Client: The target is a CARD domain-containing protein from Salmonidae: MKRLSCVSTPSSVPHPANTSIPTGQGFINKHRMDLEMRLGLLQPILMCLHHQRVLKDQEREEVVSQPTKTKQIQTLLDMVVKKGARAQDHFYRALKEADPYLVEDLEEKTSCPEQAGV

The starting antibody Fv is: VH: EVQLVESGGDLVKPGGSLKLSCAASGFTFIDYFMSWVRQTPDKRLEWVATIYGNGINTYYPDTVKGRFTISRDNAKNTLYLQMSSLKSEDTAMYYCTRGNDSPEDFLLALDYWGQGTSVTVSS VL: NIMMTQSPSSLAVSAGEKVTMNCKSSQSVLFKMIKIDYLAWYQQKPGQSPKLLIYWASKRYSGVPDRFTGSGSGTDFTLTISSVQTEDLAVYYCHQSKLISRMTFGGGTKLEIK

Folding the sequences together gives this model.
Amino acid sequence: MKRLSCVSTPSSVPHPANTSIPTGQGFINKHRMDLEMRLGLLQPILMCLHHQRVLKDQEREEVVSQPTKTKQIQTLLDMVVKKGARAQDHFYRALKEADPYLVEDLEEKTSCPEQAGV
Amino acid sequence: EVQLVESGGDLVKPGGSLKLSCAASGFTFIDYFMSWVRQTPDKRLEWVATIYGNGINTYYPDTVKGRFTISRDNAKNTLYLQMSSLKSEDTAMYYCTRGNDSPEDFLLALDYWGQGTSVTVSS
Amino acid sequence: NIMMTQSPSSLAVSAGEKVTMNCKSSQSVLFKMIKIDYLAWYQQKPGQSPKLLIYWASKRYSGVPDRFTGSGSGTDFTLTISSVQTEDLAVYYCHQSKLISRMTFGGGTKLEIK
Repeated sequence: MKRLSCVSTPSSVPHPANTSIPTGQGFINKHRMDLEMRLGLLQPILMCLHHQRVLKDQEREEVVSQPTKTKQIQTLLDMVVKKGARAQDHFYRALKEADPYLVEDLEEKTSCPEQAGV
Repeated sequence: EVQLVESGGDLVKPGGSLKLSCAASGFTFIDYFMSWVRQTPDKRLEWVATIYGNGINTYYPDTVKGRFTISRDNAKNTLYLQMSSLKSEDTAMYYCTRGNDSPEDFLLALDYWGQGTSVTVSS
Repeated sequence: NIMMTQSPSSLAVSAGEKVTMNCKSSQSVLFKMIKIDYLAWYQQKPGQSPKLLIYWASKRYSGVPDRFTGSGSGTDFTLTISSVQTEDLAVYYCHQSKLISRMTFGGGTKLEIK
């Protein structure tokens, strides 16, 4: 039963929403394949990450120089993951502003799904 | 020169089904997101569906969600709209539109529109 | 959803006059991190399909004459035609793509030439 995989256990105090582990880190790693297939609003995210100094000019150019959108997305996600938790949080926030429906849909898949019939 | 040519509009009864097509040419079809926008008899524009170049990401307003399905055949450069459970309020001119999300400009706007195909839902 | 309200619903002017029409969104269409408004204007002449006129609130699309000017930010936007020509007879629509999954259009402003 998939409901048991979404346990908020009594031995682990519910993690505060303000943990130092940003939502973006868990989000990217958990949804990597979905992001590679479905991420479509690349330029606002790149501009935001550059503005926030997560990406340098050379890194943004490396992403956009890739021959396909899929390769651009893969390159971006690899860079963001490698840069650590703060970069991943900025990516998550940029994506949520640019495509909140995609984020909501992916987060629904990571929540505790109800059994059939709910 | 970019061309979008819709077809398949018809007179149908309520509850009926219809499949619209849009033939695209003059650009690299897979690089663009595509949308259907309809214009109702009172001249209002309503966005109906969007599909990304990958053919996987689709979005619909609540008014048509569950009744309409957007799809694309990138090998044939063709966009589709499958409509089912048609209602009188679906009566409109249906436009095929190209969305521009180029890395150079990223307009995120509908930069080309077809001539439209007319759908009338009436008993 | 972001509701788009245009005003006036119609207006009539003589050729050569300046025209201003407004578009108001119920929520900001500004992508805050990059300060770009995802607001477009479309022109639809009688018997024709809509055509892109302005994107990013103020950028003229290719081939659009200089007399068309878009302005505004956030929730309040204006399309101005500095000297109206007879071929500008059309309905003008604003459109937000800030929420690509829920794009919306304004109700239109019909411009007539006396």

Consultant: All structures and binding outcomes here are computed predictions, not assay measurements.

Client: Numbering sequentially along the heavy chain (HC) and light chain (LC), the first mutant takes HC phenylalanine 106 to aspartate, HC leucine 107 to threonine and LC methionine 33 to serine. Phe106 lies against target Gln43 and Pro44, Leu107 has no lasting contact, and Met33 touches target Cys48, Arg93 and Ala94.

Consultant: It comes out level, so the starting design remains our template, the best so far. Asp106 keeps both neighbours and Thr107 stays unengaged. Ser33 keeps Cys48 and adds a backbone hydrogen bond to target His51, perhaps offsetting lost packing.

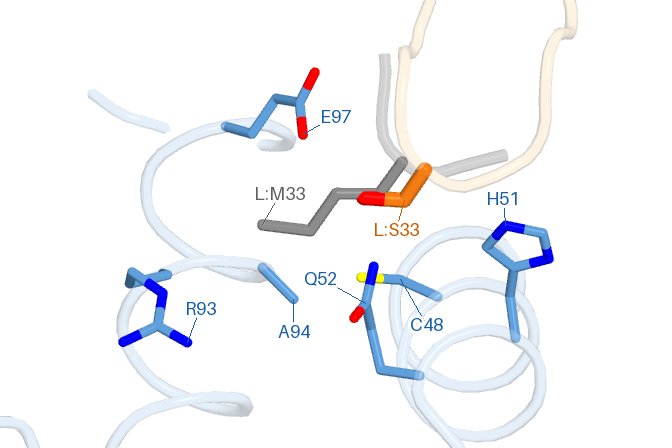
LC methionine 33 (gray) to serine (orange), with target Cys48, His51, Arg93 and Ala94 in blue. These views use one predicted model apiece and draw its polar contacts as dashes; the text goes by what most predictions agree on, which may be fewer bonds.

Client: What about HC tyrosine 52 to tryptophan, HC aspartate 101 to proline and LC lysine 98 to tyrosine? The originals respectively touch target Gly40, salt-bridge target Lys69 and touch target Glu97.

Consultant: That is a large predicted loss. No reliable bound arrangement emerges, so contacts cannot identify the cause.

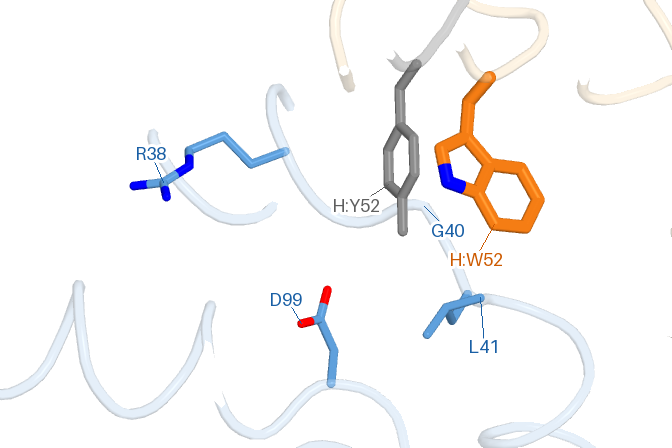
HC tyrosine 52 to tryptophan, near target Gly40, Leu41 and Asp99.

Client: And LC isoleucine 36 to phenylalanine? Ile36 only grazes target Met47.

Consultant: The prediction hardly moves, and the template stays. The ring rests against Met47, apparently adding little.

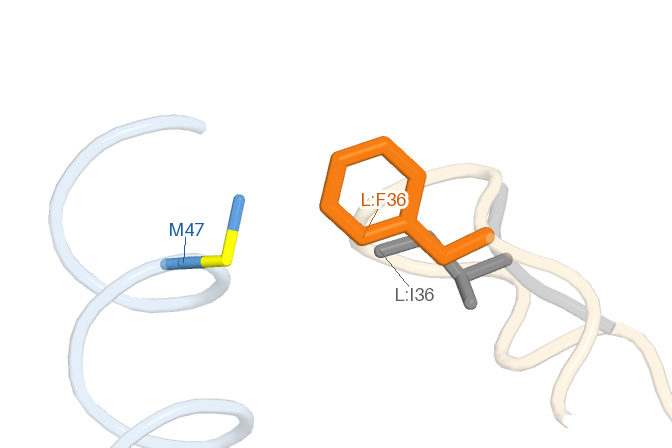
LC isoleucine 36 to phenylalanine, beside target Met47.

Client: Next are HC tyrosine 59 to phenylalanine and LC isoleucine 34 to threonine. Tyr59 hydrogen-bonds to target Asp99 and touches target Tyr101; Ile34 meets target Met47 and Cys48.

Consultant: This ties with the template and is dropped. Phe59, lacking the hydroxyl, only brushes its neighbours, while Thr34 preserves the packing. That hydrogen bond seems dispensable here.

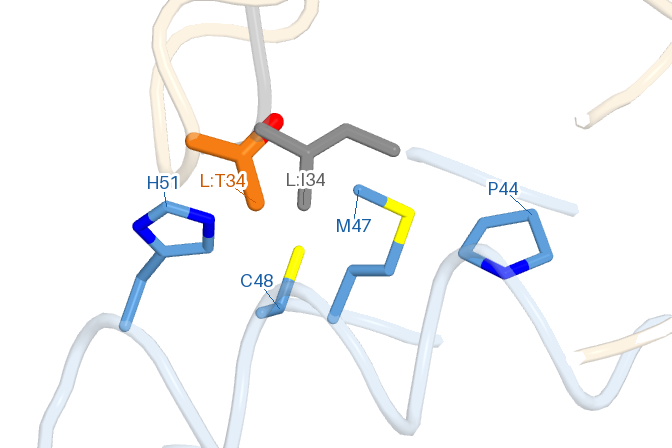
LC isoleucine 34 to threonine, beside target Met47 and Cys48.

Client: How about HC asparagine 57 to aspartate? Asn57 leans on target Arg38 and hydrogen-bonds to its backbone.

Consultant: It comes out ahead in the prediction and becomes the template. Asp57 salt-bridges Arg38, and HC Asn54 now bonds to that arginine's backbone. A short polar group probably suits this spot, though contacts also shift elsewhere: HC Asp31 gains target Lys69, while HC Tyr59 loses its hydrogen bond.

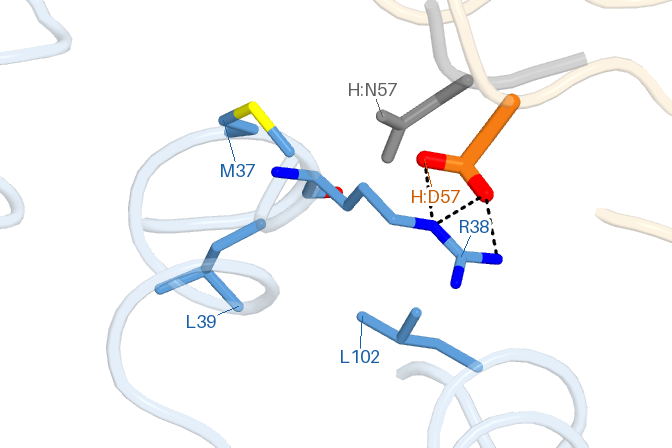
HC asparagine 57 to aspartate, beside target Arg38.

Client: Then HC aspartate 57 to phenylalanine, HC tyrosine 59 to proline and LC isoleucine 34 to threonine? Their target partners are respectively Arg38, Tyr101, and Met47 with Cys48.

Consultant: This mutant is inferior by the score. Phe57 touches Arg38 without a salt bridge, Pro59 disengages and Thr34 loses Cys48. Any could contribute, as could proline's backbone constraint.

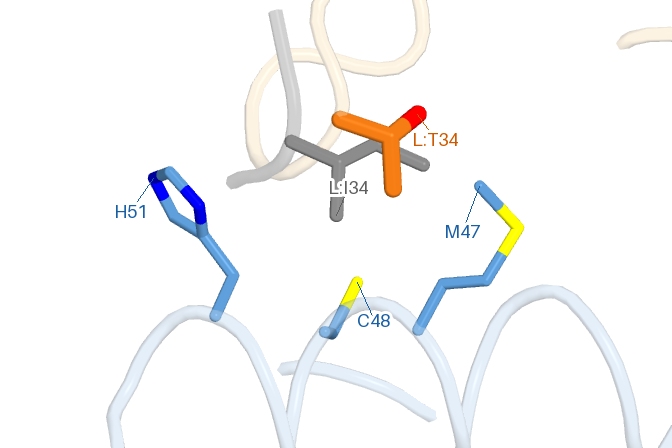
LC isoleucine 34 to threonine, near target Met47, Cys48 and His51.

Client: What of HC aspartate 57 to glutamate, at the salt bridge with target Arg38?

Consultant: It is about even, so Asp57 stays. Glu57 keeps the bridge, suggesting that extra length is tolerated without helping.

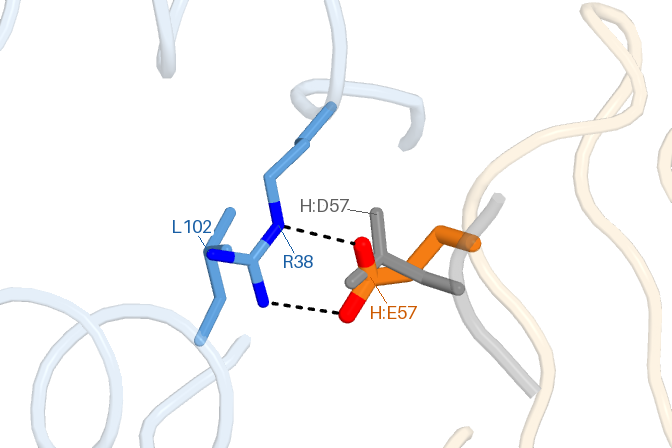
HC aspartate 57 to glutamate, near target Arg38 and Leu102.

Client: Now LC methionine 33 to glutamine and LC lysine 98 to arginine. Met33 touches target Cys48, Gln52, Arg93 and Ala94, with a backbone hydrogen bond to target Glu97. Lys98 skims target Glu97 and Ala98.

Consultant: This is a predicted gain, and both carry forward. Gln33 adds hydrogen bonds to Glu97 and the Arg93 backbone. Arg98 salt-bridges Glu97 and bonds to its backbone. Together they plausibly satisfy that acidic site better.

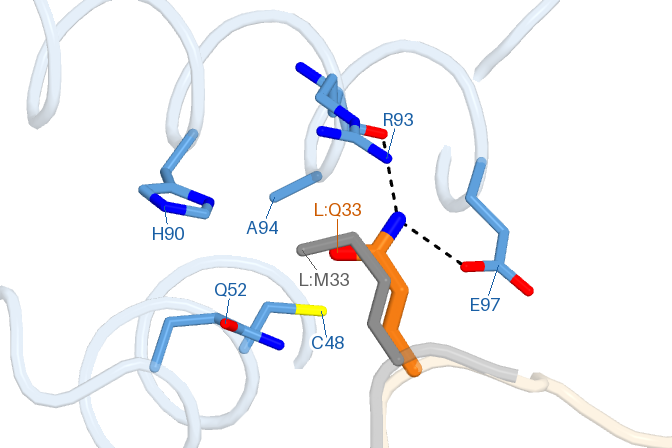
LC methionine 33 to glutamine, near target Cys48, Arg93 and Glu97.

Client: Consider HC aspartate 31 to tyrosine, HC phenylalanine 33 to glutamate and LC isoleucine 36 to methionine. Asp31 has a backbone hydrogen bond to target Lys69, Phe33 meets target Leu41, and Ile36 meets target Met47.

Consultant: It comes out far behind in the prediction, with no trustworthy placement. Putting charge against hydrophobic Leu41 may be costly, but no replacement is isolated.

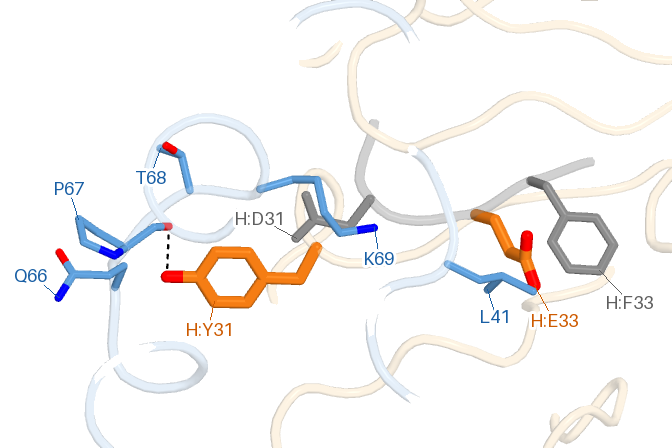
HC aspartate 31 to tyrosine and phenylalanine 33 to glutamate, near target Leu41 and Lys69.

Client: And HC aspartate 31 to glutamate with LC isoleucine 34 to valine? Asp31 has that backbone bond; Ile34 touches target Met47 and Cys48.

Consultant: This is expected to be a weaker binder. Both positions keep their contacts, but HC Phe33 leaves target Leu41, a possible indirect cause.

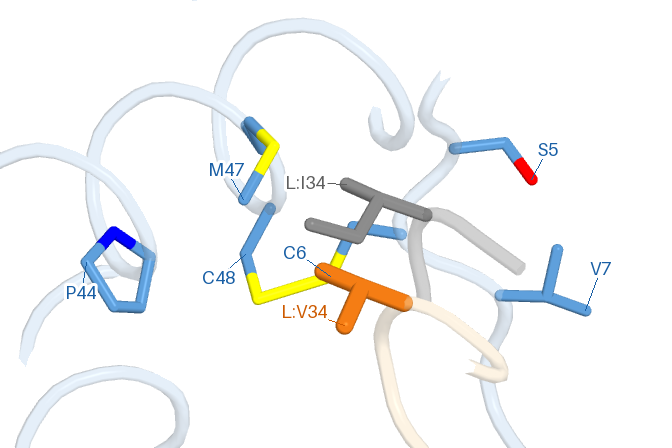
LC isoleucine 34 to valine, near target Met47 and Cys48.

Client: What about reverting LC glutamine 33 to methionine? Gln33 touches target Cys48 and hydrogen-bonds to target Arg93 and Glu97.

Consultant: The reversion is a predicted loss. Methionine still packs and makes backbone bonds, but lacks the amide's hydrogen bonds, which likely explains glutamine's advantage alongside LC Arg98.

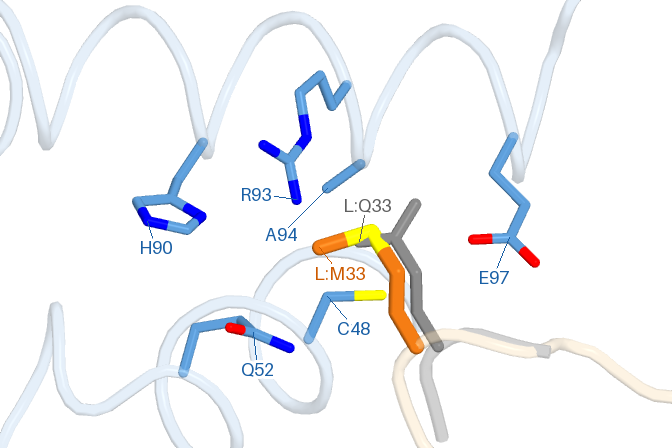
LC glutamine 33 to methionine, near target Cys48, Arg93 and Glu97.

Client: Next, HC glutamate 104 to aspartate and LC isoleucine 100 to valine. Glu104 has no stable target partner; Ile100 touches target Leu41.

Consultant: The pair is superior by the score and joins the template. Asp104 remains unengaged and Val100 still touches Leu41, so the contacts leave this unexplained.

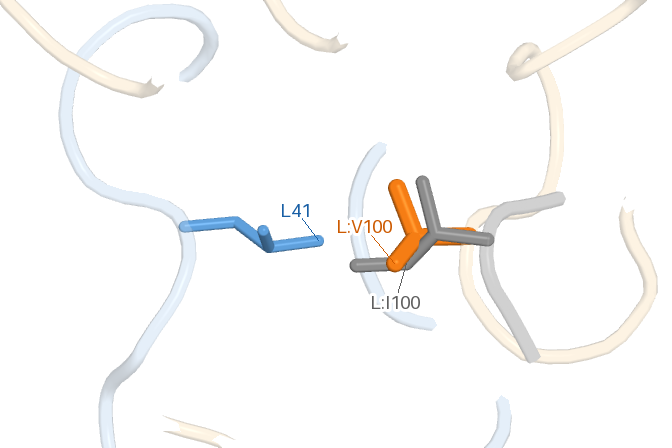
LC isoleucine 100 to valine, beside target Leu41.

Client: How about HC leucine 107 to histidine, LC lysine 32 to glutamate and LC tyrosine 38 to phenylalanine? Leu107 is unengaged, Lys32 has a backbone hydrogen bond to target Glu97, and Tyr38 grazes target Pro44.

Consultant: They come out ahead in the prediction and are all kept. Glu32 retains the backbone bond, while His107 and Phe38 make no persistent contact. HC Phe106 gains packing against Pro44, so the benefit may be indirect.

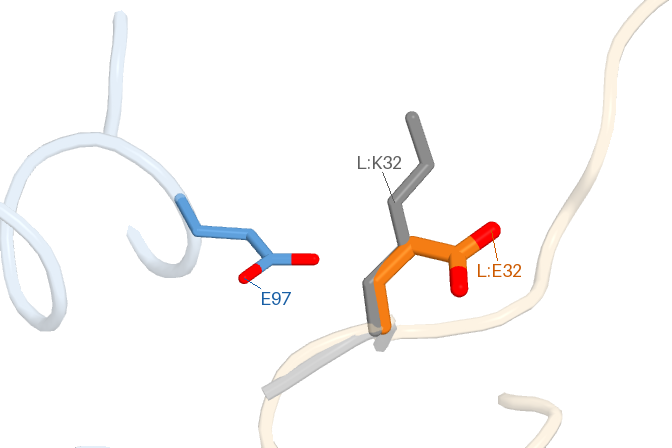
LC lysine 32 to glutamate, beside target Glu97.

Client: And HC isoleucine 56 to alanine with HC phenylalanine 106 to aspartate? Ile56 covers target Met37 and Arg38; Phe106 covers target Gln43, Pro44 and Met47.

Consultant: This is expected to be a much weaker binder. Ala56 scarcely reaches Met37, and Asp106 keeps only Gln43. Lost hydrophobic packing is the likely cause, though the first mutant tolerates Asp106 in a different setting.

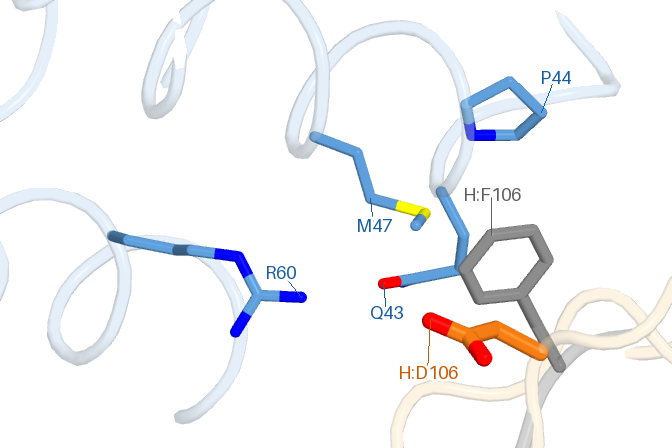
HC phenylalanine 106 to aspartate, near target Gln43, Pro44 and Met47.

Client: What about HC aspartate 57 to threonine? Asp57 rests on target Arg38 and salt-bridges it.

Consultant: It is a predicted gain and becomes the template. Thr57 hydrogen-bonds to the Arg38 backbone, HC Tyr59 regains its bond to target Asp99, and HC Ile30 meets target Thr68. These shifts apparently outweigh losing that bridge and the one between HC Asp101 and target Lys69.

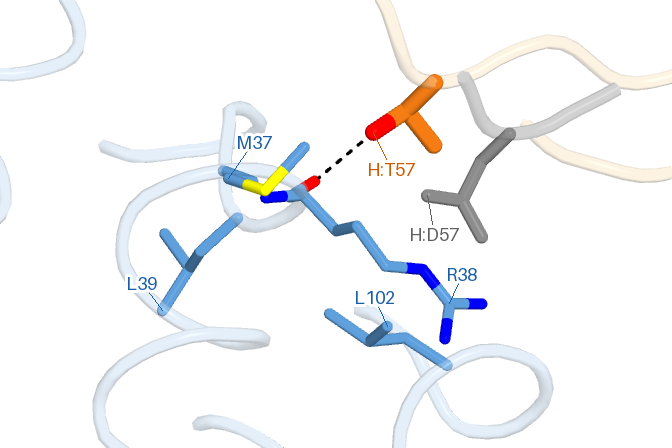
HC aspartate 57 to threonine, beside target Arg38.

Client: Then HC asparagine 54 to glutamate, HC phenylalanine 106 to valine and LC glutamine 33 to isoleucine? On the target, Asn54 bonds to the Met37 and Arg38 backbones, Phe106 covers Gln43, Pro44 and Met47, and Gln33 bonds to Arg93 and Glu97.

Consultant: It comes out behind in the prediction. Glu54 bonds to target Thr70 instead, Val106 loses Pro44, and Ile33 forfeits glutamine's bonds. Each may contribute.

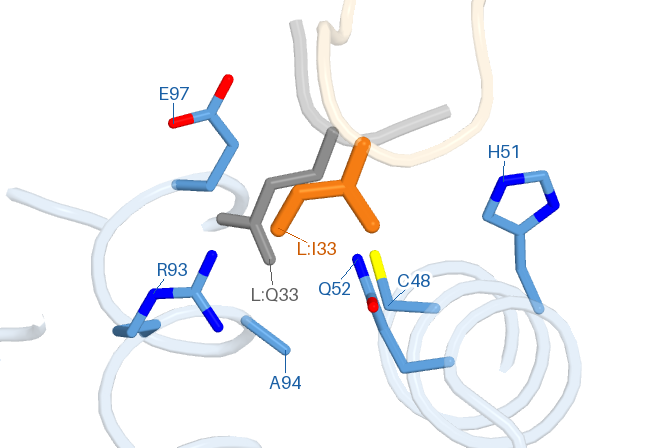
LC glutamine 33 to isoleucine, near target Cys48, His51 and Glu97.

Client: Which design leads overall?

Consultant: The template carrying HC Thr57, Asp104 and His107 with LC Glu32, Gln33, Phe38, Arg98 and Val100 is far ahead of the start in the prediction: VH: EVQLVESGGDLVKPGGSLKLSCAASGFTFIDYFMSWVRQTPDKRLEWVATIYGNGITTYYPDTVKGRFTISRDNAKNTLYLQMSSLKSEDTAMYYCTRGNDSPDDFHLALDYWGQGTSVTVSS VL: NIMMTQSPSSLAVSAGEKVTMNCKSSQSVLFEQIKIDFLAWYQQKPGQSPKLLIYWASKRYSGVPDRFTGSGSGTDFTLTISSVQTEDLAVYYCHQSRLVSRMTFGGGTKLEIK

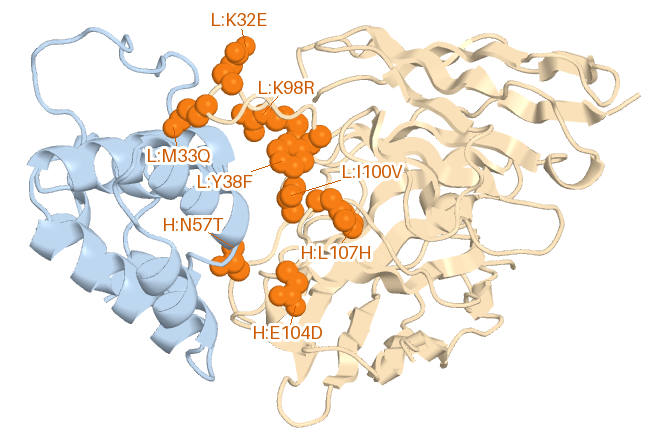
The final complex, with the target pale blue, the binder pale orange and changed side chains as orange spheres.

Client: What does this target want from a binder?

Consultant: The predictions favor hydrogen-bond donors around target Glu97: glutamine at LC 33, accompanied by arginine at LC 98. Along target Met37 and Arg38 they favor short polar side chains, threonine at HC 57 and probably asparagine at HC 54, with no salt bridge required.

Hydrophobic side chains carry much of the remaining modelled interface: HC Ile56 on target Met37, HC Phe33 and LC Val100 on target Leu41, and HC Phe106 with LC Phe31 and Ile34 across target Pro44, Met47 and Cys48.

The predictions disfavor returning LC Gln33 to methionine. Less certainly, since these replacements come in combinations, they argue against charge at HC 33, shrinking HC 56 and 106 together, extra bulk at HC 52 or 57, and proline at HC 59 or 101.